A minibinder against a bacterial 3-hydroxyacyl-CoA dehydrogenase

A phenylalanine sits on a strand near the amino terminus of the target, a 3-hydroxyacyl-CoA dehydrogenase from Pseudomonadota, offering a partner both an aromatic ring and a backbone to pair with. All structures and outcomes here come from computation, with no experimental confirmation.

The target sequence is: MAIFRCRTDGSELTALLRTGRWPEDMGDVLRHCVGIALDVPNGYLYWTQKGPPDGGLGRIFRMRLDMPPGATAETRTDVALLLDKLPEPIDLEIDHARQQLYWTDRGDPAVGGNSLNRADITPAGLTQQQVLATGLKEGIGLTLDLQQRRAFVSDLSGAIRAVPMDGGTFTTVHQCSGLTTGLIFLPGSG

The 63-residue binder starts as: MDKDEHILIAPDNLEDDDYIYFVPVSFIDENDNVKKAYFYWKKGKLYPKDYEKLKIIKDKFLR

Predicted complex (target, then binder):
């Protein structure tokens, strides 16, 4: 139920947002934060709260990276709801040059889950929401190769799939042993 | 926002000195090569200390 900042060595751990009281609210899945993405040049932080499985109560939010003067993690009022009633949104990434938000959703496929999604980022919120791929087997992690314009999605079976960032058929490019939820594109060093 | 900071979703009691928290990460490159790493939090410190390449994504209810 919390988003933190810290220094690169783990020091100065500081809460940026608390969506409930520990431990009293820990069972309220509507308060659980799941994925996060940063838009540092524009000073925003985006995150998901997936809600209960198959509940259709998933949400995407943003807030400023900097704490508003006089606010605390519990009291800040700059939290913006961007999308609601999503099946089960998990991870997000940003194409900064195009100002587009990408996210995975592992929810019920009958109502738009098992999908990779995109929307345009504007000052007023998100527009031009679209589904880029369906049939992803409970996709969780997400990372972008902005040069080749491929989105990589990991799933609970350990598969990594490549999805064209402008839509199209995906392929399975790797099968990991065991579960992985974190996925990062890192260009090869040689 | 400082360039030497991390933003993370973590359990509300992360400040607990006895808490150990694993961050499994897969890295993929432009040729589909995959490498795995585990980063962990122990007693207020994150290990190993190469944080510049790490995006931390946590769903604490999966843990």

The binder's first strand runs alongside target Phe4 to Cys6, while its second meets target Gly182 to Leu186. Each round mutates the current lead, which is replaced only by a variant predicted to be better.

Round one makes I7V, D32L and R63H, which are predicted to lower affinity. No reliable pose emerges. Binder Ile7 had nestled against target Leu16, Ile36, Leu38 and Leu45, which the shorter valine may reach less well. Leucine also cannot keep binder Asp32's salt bridge to target Arg150, so the cause is uncertain.

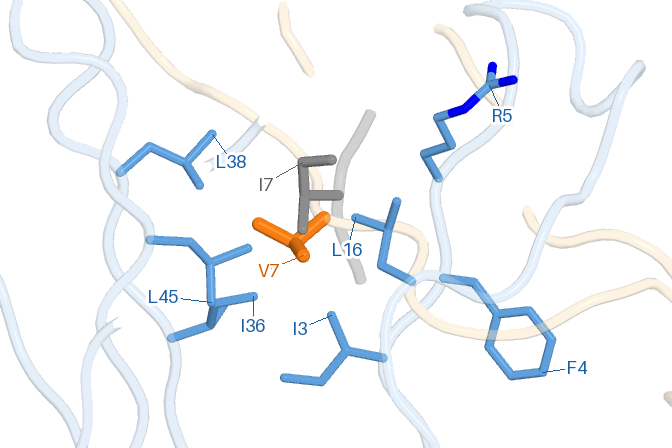
I7V near target Leu16, Ile36, Leu38 and Leu45, with the old side chain gray, the new one orange and target residues blue. Only one of the repeated predictions is pictured each time, with dashes for its possible hydrogen bonds; the text counts only contacts that most of the models share.

With H6R and L8F in round two, predicted binding goes up. Both strand positions keep their backbone hydrogen bonds. Binder Arg6 adds packing against target Cys6, and binder Phe8 touches target Phe4, Cys6 and Leu13, where leucine reached only Phe4. The broader ring plausibly covers this nonpolar patch better. Both mutations enter the lead.

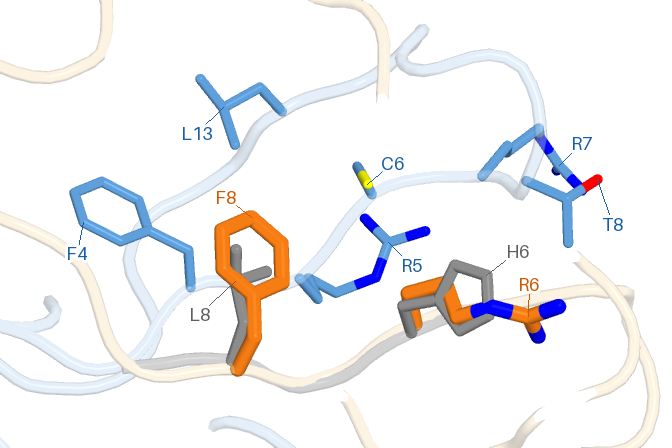
L8F and H6R beside target Phe4, Cys6, Thr8 and Leu13.

Round three brings F8I and P11L, and the predicted effect is much weaker binding. The model cannot place the variant with confidence. Isoleucine removes the ring from the target's Phe4 patch, while leucine replaces a rigid loop proline that rested on target Met1. Either could matter.

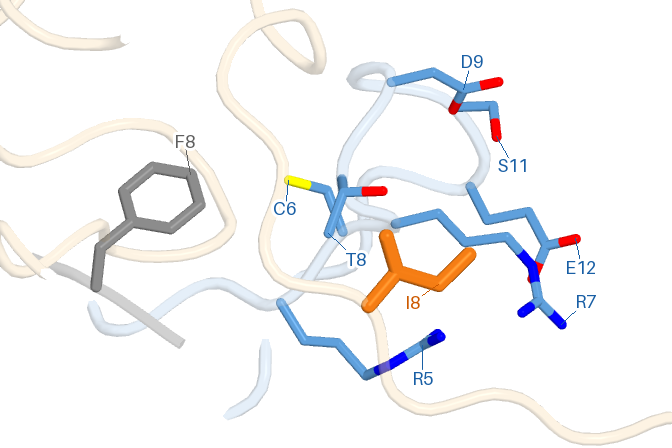
F8I shown with target Arg5, Cys6, Arg7 and Thr8.

For E5K and W41K in round four, the computed change in binding is a large decrease, with no dependable pose. Binder Glu5 had paired with target Arg5, which lysine would repel. Binder Trp41 had covered target Cys6 and Leu13, an unpromising place for a charge.

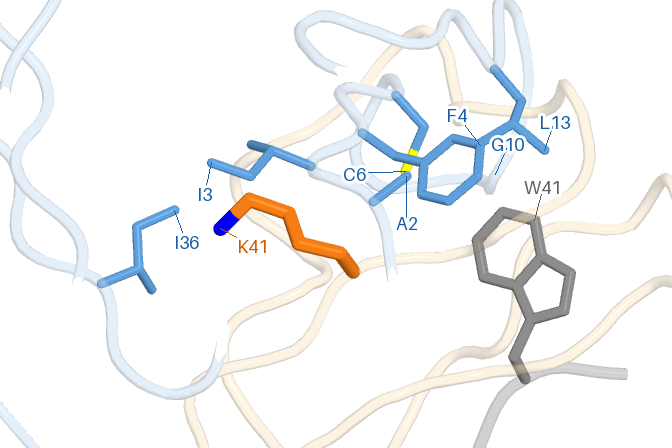
W41K shown with target Phe4, Cys6, Gly10 and Leu13.

Upon K3R, I9V and D29S in round five, the complex is predicted to form far less readily. Its geometry is uncertain. Binder Lys3 had no lasting contact, but Ile9 lay against target Met1 and Cys33 through Ile36, and Asp29 against target Pro187 through Ser189. Smaller side chains may leave gaps at both places.

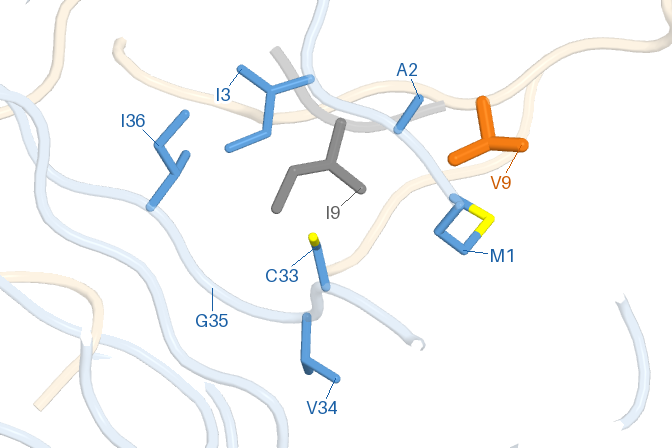
I9V near target Met1, Cys33, Val34 and Ile36.

Round six introduces P24K and K60F, which are expected to benefit binding. Binder position 24 trades a backbone hydrogen bond with target Gly182 for a salt bridge to target Asp91. Binder position 60 leaves target Ile90 and Ile140 and sets its new ring against target His174. Both pairings make chemical sense, though the pose also shifts, obscuring their separate effects. Both mutations are kept.

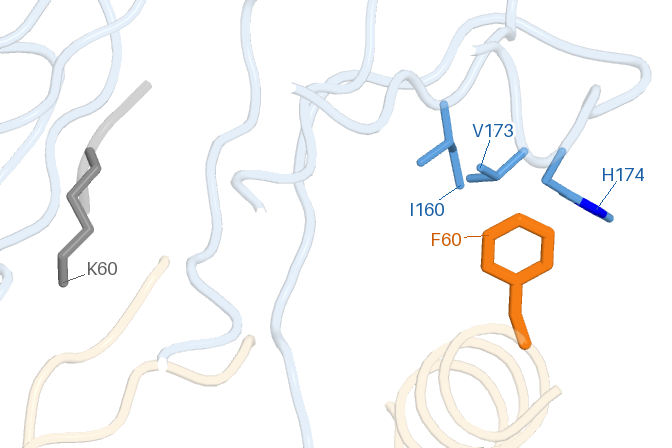
K60F beside target Ile160, Val173 and His174.

In round seven, N13Y and L54V reduce the modelled affinity. Binder Tyr13 meets target Trp22 just as asparagine did, and valine gives up a marginal touch on target Leu186. As the pose shifts, binder Asp12 loses target Met1 and binder Leu14 loses target Phe4, which may explain the decline.

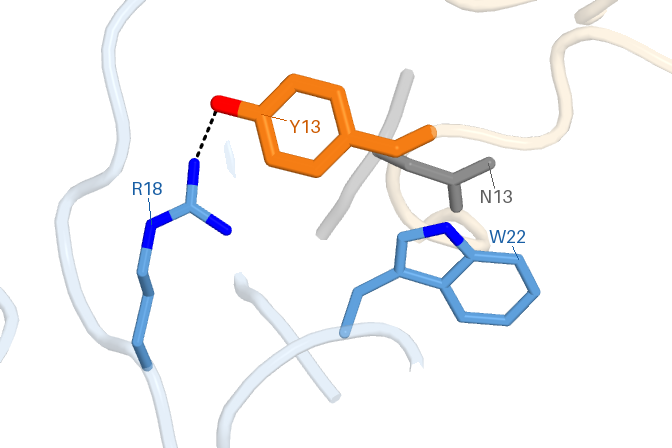
N13Y beside target Arg18 and Trp22.

With F8N, Y38W and F60Y in round eight, predicted binding falls steeply and no pose is trustworthy. Polar asparagine seems a poor match for target Phe4 and Leu13. The other mutations enlarge rings that had touched target Gly182 and His174, so crowding is also possible.

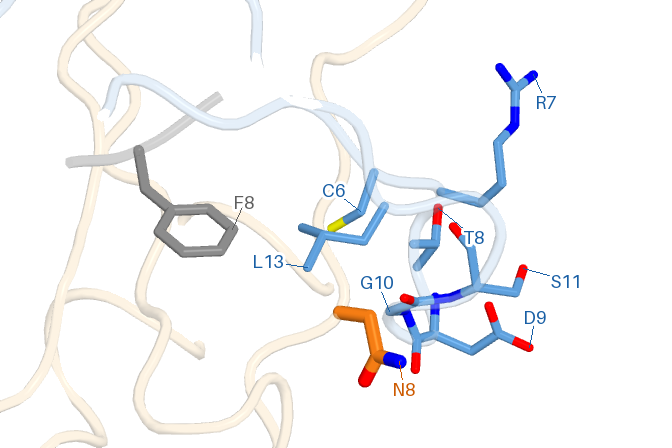
F8N shown with target Cys6, Thr8 and Leu13.

Round nine combines D4N, F8V and L14F, and binding is expected to become much weaker. The placement is again unresolved. Asparagine removes the charge that paired binder Asp4 with target Arg7, while the other mutations reshape side chains that lay on target Phe4.

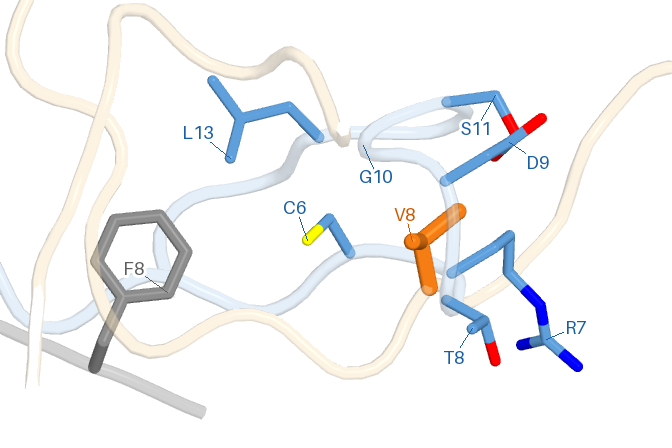
F8V shown with target Cys6, Arg7 and Leu13.

For D4W and K36E in round ten, the model reports a large drop in predicted binding and no credible pose. Binder Lys36 had formed salt bridges with target Asp91 and Glu93, so glutamate would turn attraction into repulsion. Tryptophan also forfeits the salt bridge to target Arg7.

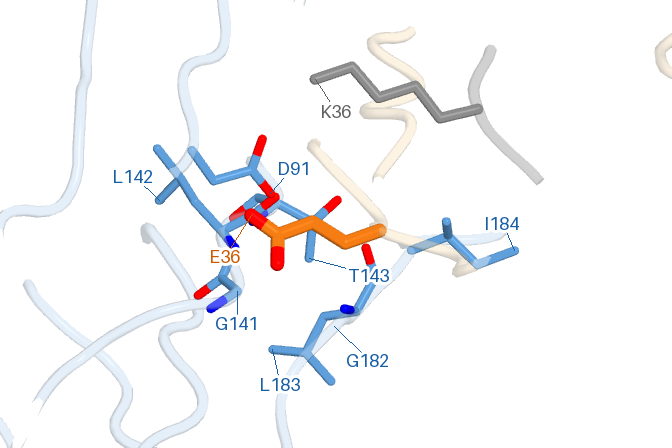
K36E shown with target Asp91, Leu142 and Thr143.

Upon Y19K and W41Y in round eleven, the complex is predicted to form more readily. Binder position 19 has no steady contact before or after, and the smaller Tyr41 keeps target Leu13 but releases Gly10. Binder Asp4 gains contacts with target Arg7 and Thr8, yet it did so in round seven too, so the contacts do not fully explain the gain. Both mutations join the lead.

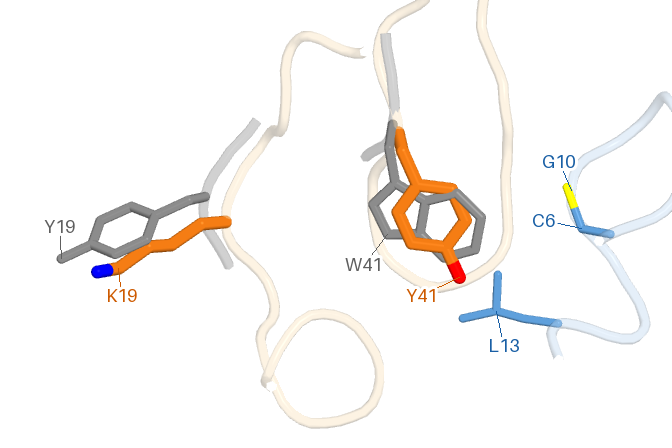
W41Y and Y19K, shown with target Cys6, Gly10 and Leu13.

Round twelve tries L14Y and K36Y, which are expected to be very detrimental to binding. Binder Tyr14 keeps leucine's partners, target Phe4 and Leu13. Binder Tyr36 hydrogen bonds to target Glu93 and Thr143 but loses the salt bridges to Asp91 and Glu93, suggesting that this acidic patch prefers a positive charge. The pose also shifts, and binder Asp12 lets go of target Met1.

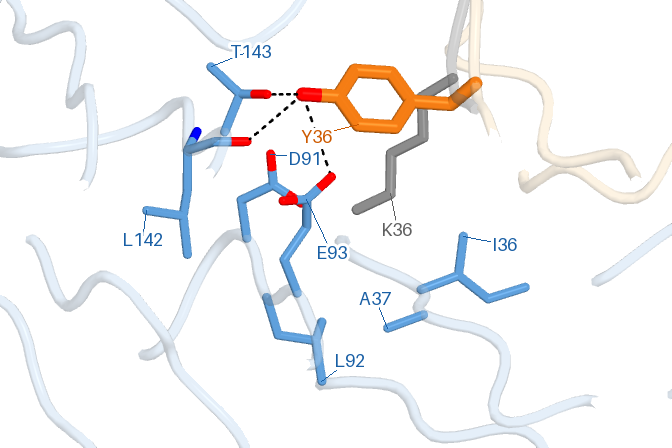
K36Y beside target Asp91, Glu93 and Thr143.

In round thirteen, R6N, F8L and I20K cut the computed affinity sharply, and the model settles on no firm pose. Binder Ile20 had no regular partner. More plausibly, asparagine loses arginine's reach to target Thr8, and leucine covers less of target Phe4 and Leu13.

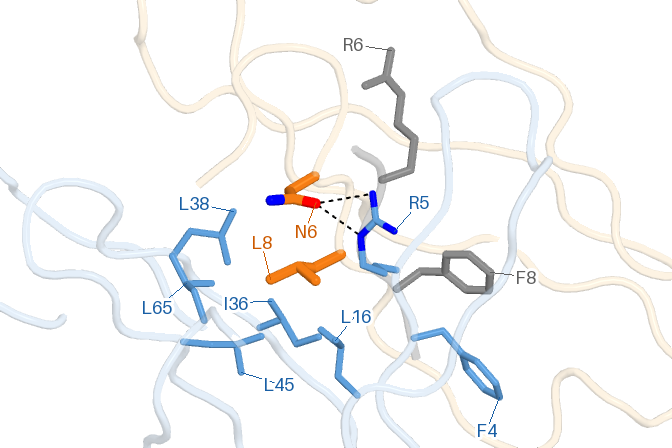
F8L and R6N shown with target Phe4, Arg5 and Leu16.

With F8L and Y41W in round fourteen, predicted binding goes down. Binder Leu8 retains its backbone hydrogen bond to target Phe4 but no longer packs against Phe4 or Leu13, which points to the value of the ring. However, binder Trp41 also returns to target Gly10, and binder Asp4 loses some contacts with target Arg7 and Thr8.

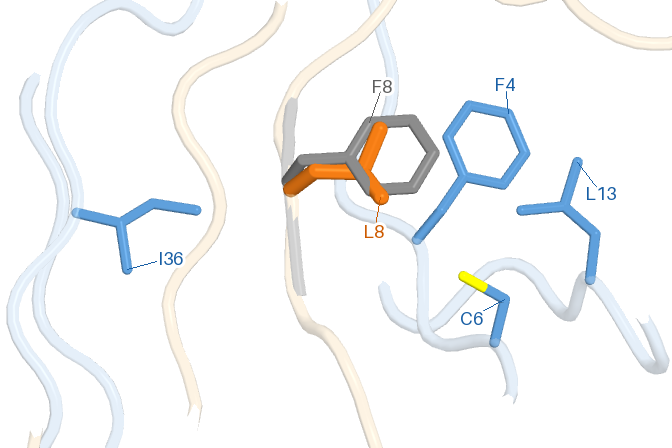
F8L beside target Phe4, Cys6 and Leu13.

Round fifteen makes D12E and K24P, and the predicted effect is far weaker binding. In a shifted pose, the longer binder Glu12 loses the salt bridge to target Arg18 and the packing on Trp22, suggesting that reach matters as well as charge. Binder Pro24 only grazes target Gly182 and cannot pair with target Asp91.

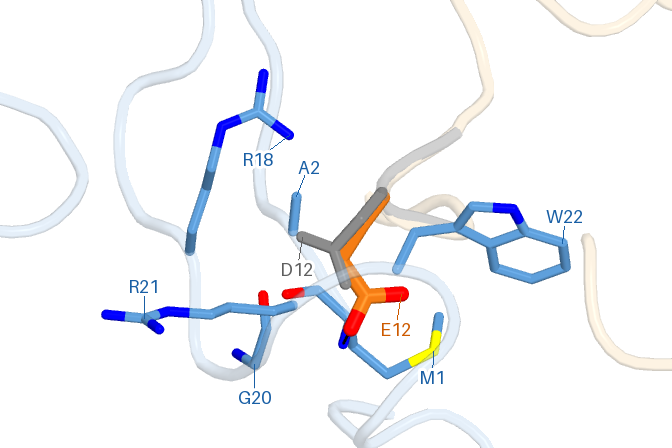
D12E beside target Met1, Arg18, Gly20 and Trp22.

For I20E, F61Y and R63I in round sixteen, the computed change in binding is an increase. Binder position 20 stays clear of the target, but the pose shifts and the previously unengaged positions 61 and 63 form backbone hydrogen bonds with target Ile184 and Gly182. Tyr61 also rests on target Leu186. Isoleucine and tyrosine both favor strand conformations, which may encourage this pairing. All three mutations are kept.

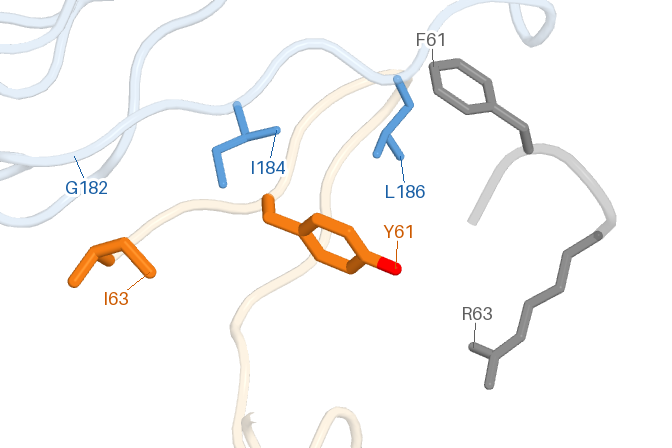
F61Y and R63I beside target Gly182, Ile184 and Leu186.

This variant is the best overall, with a confidently modelled interface and far better predicted binding than the start. It carries H6R, L8F, Y19K, I20E, P24K, W41Y, K60F, F61Y and R63I.

Its sequence is: MDKDERIFIAPDNLEDDDKEYFVKVSFIDENDNVKKAYFYYKKGKLYPKDYEKLKIIKDFYLI

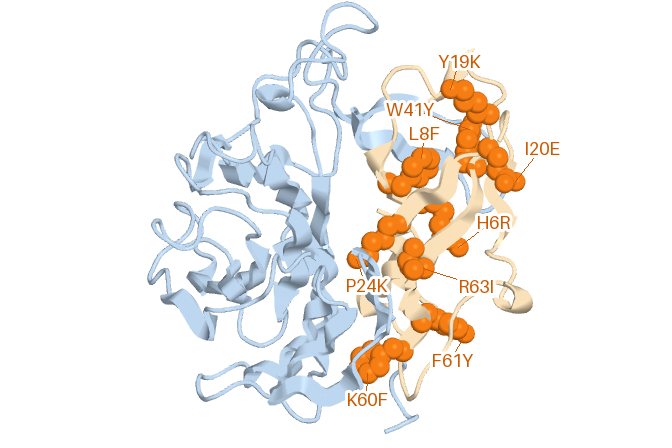
The final complex, with the target pale blue, the binder pale orange and side chains that differ from the start as orange spheres.

The predictions favor a binder that pairs backbones with target Ala2 to Thr8 and Gly182 to Leu186. Along the first stretch, they favor phenylalanine at binder position 8 over target Phe4 and Leu13, flanked by isoleucines at 7 and 9, with arginine at 6 and tyrosine at 41 nearby. Along the second, they favor strand-forming residues at binder positions 61 and 63, and phenylalanine at 60, which ends up among target Phe152, Ile160, Leu183 and Phe185.

They also favor complementary charges: binder Asp4, Glu5 and Asp12 facing target Arg7, Arg5 and Arg18, and binder Lys24 and Lys36 at the acidic patch of target Asp91 and Glu93. They disfavor shrinking the first strand's hydrophobic side chains and removing or reversing those charges. Since every round changes several residues, each preference remains an inference.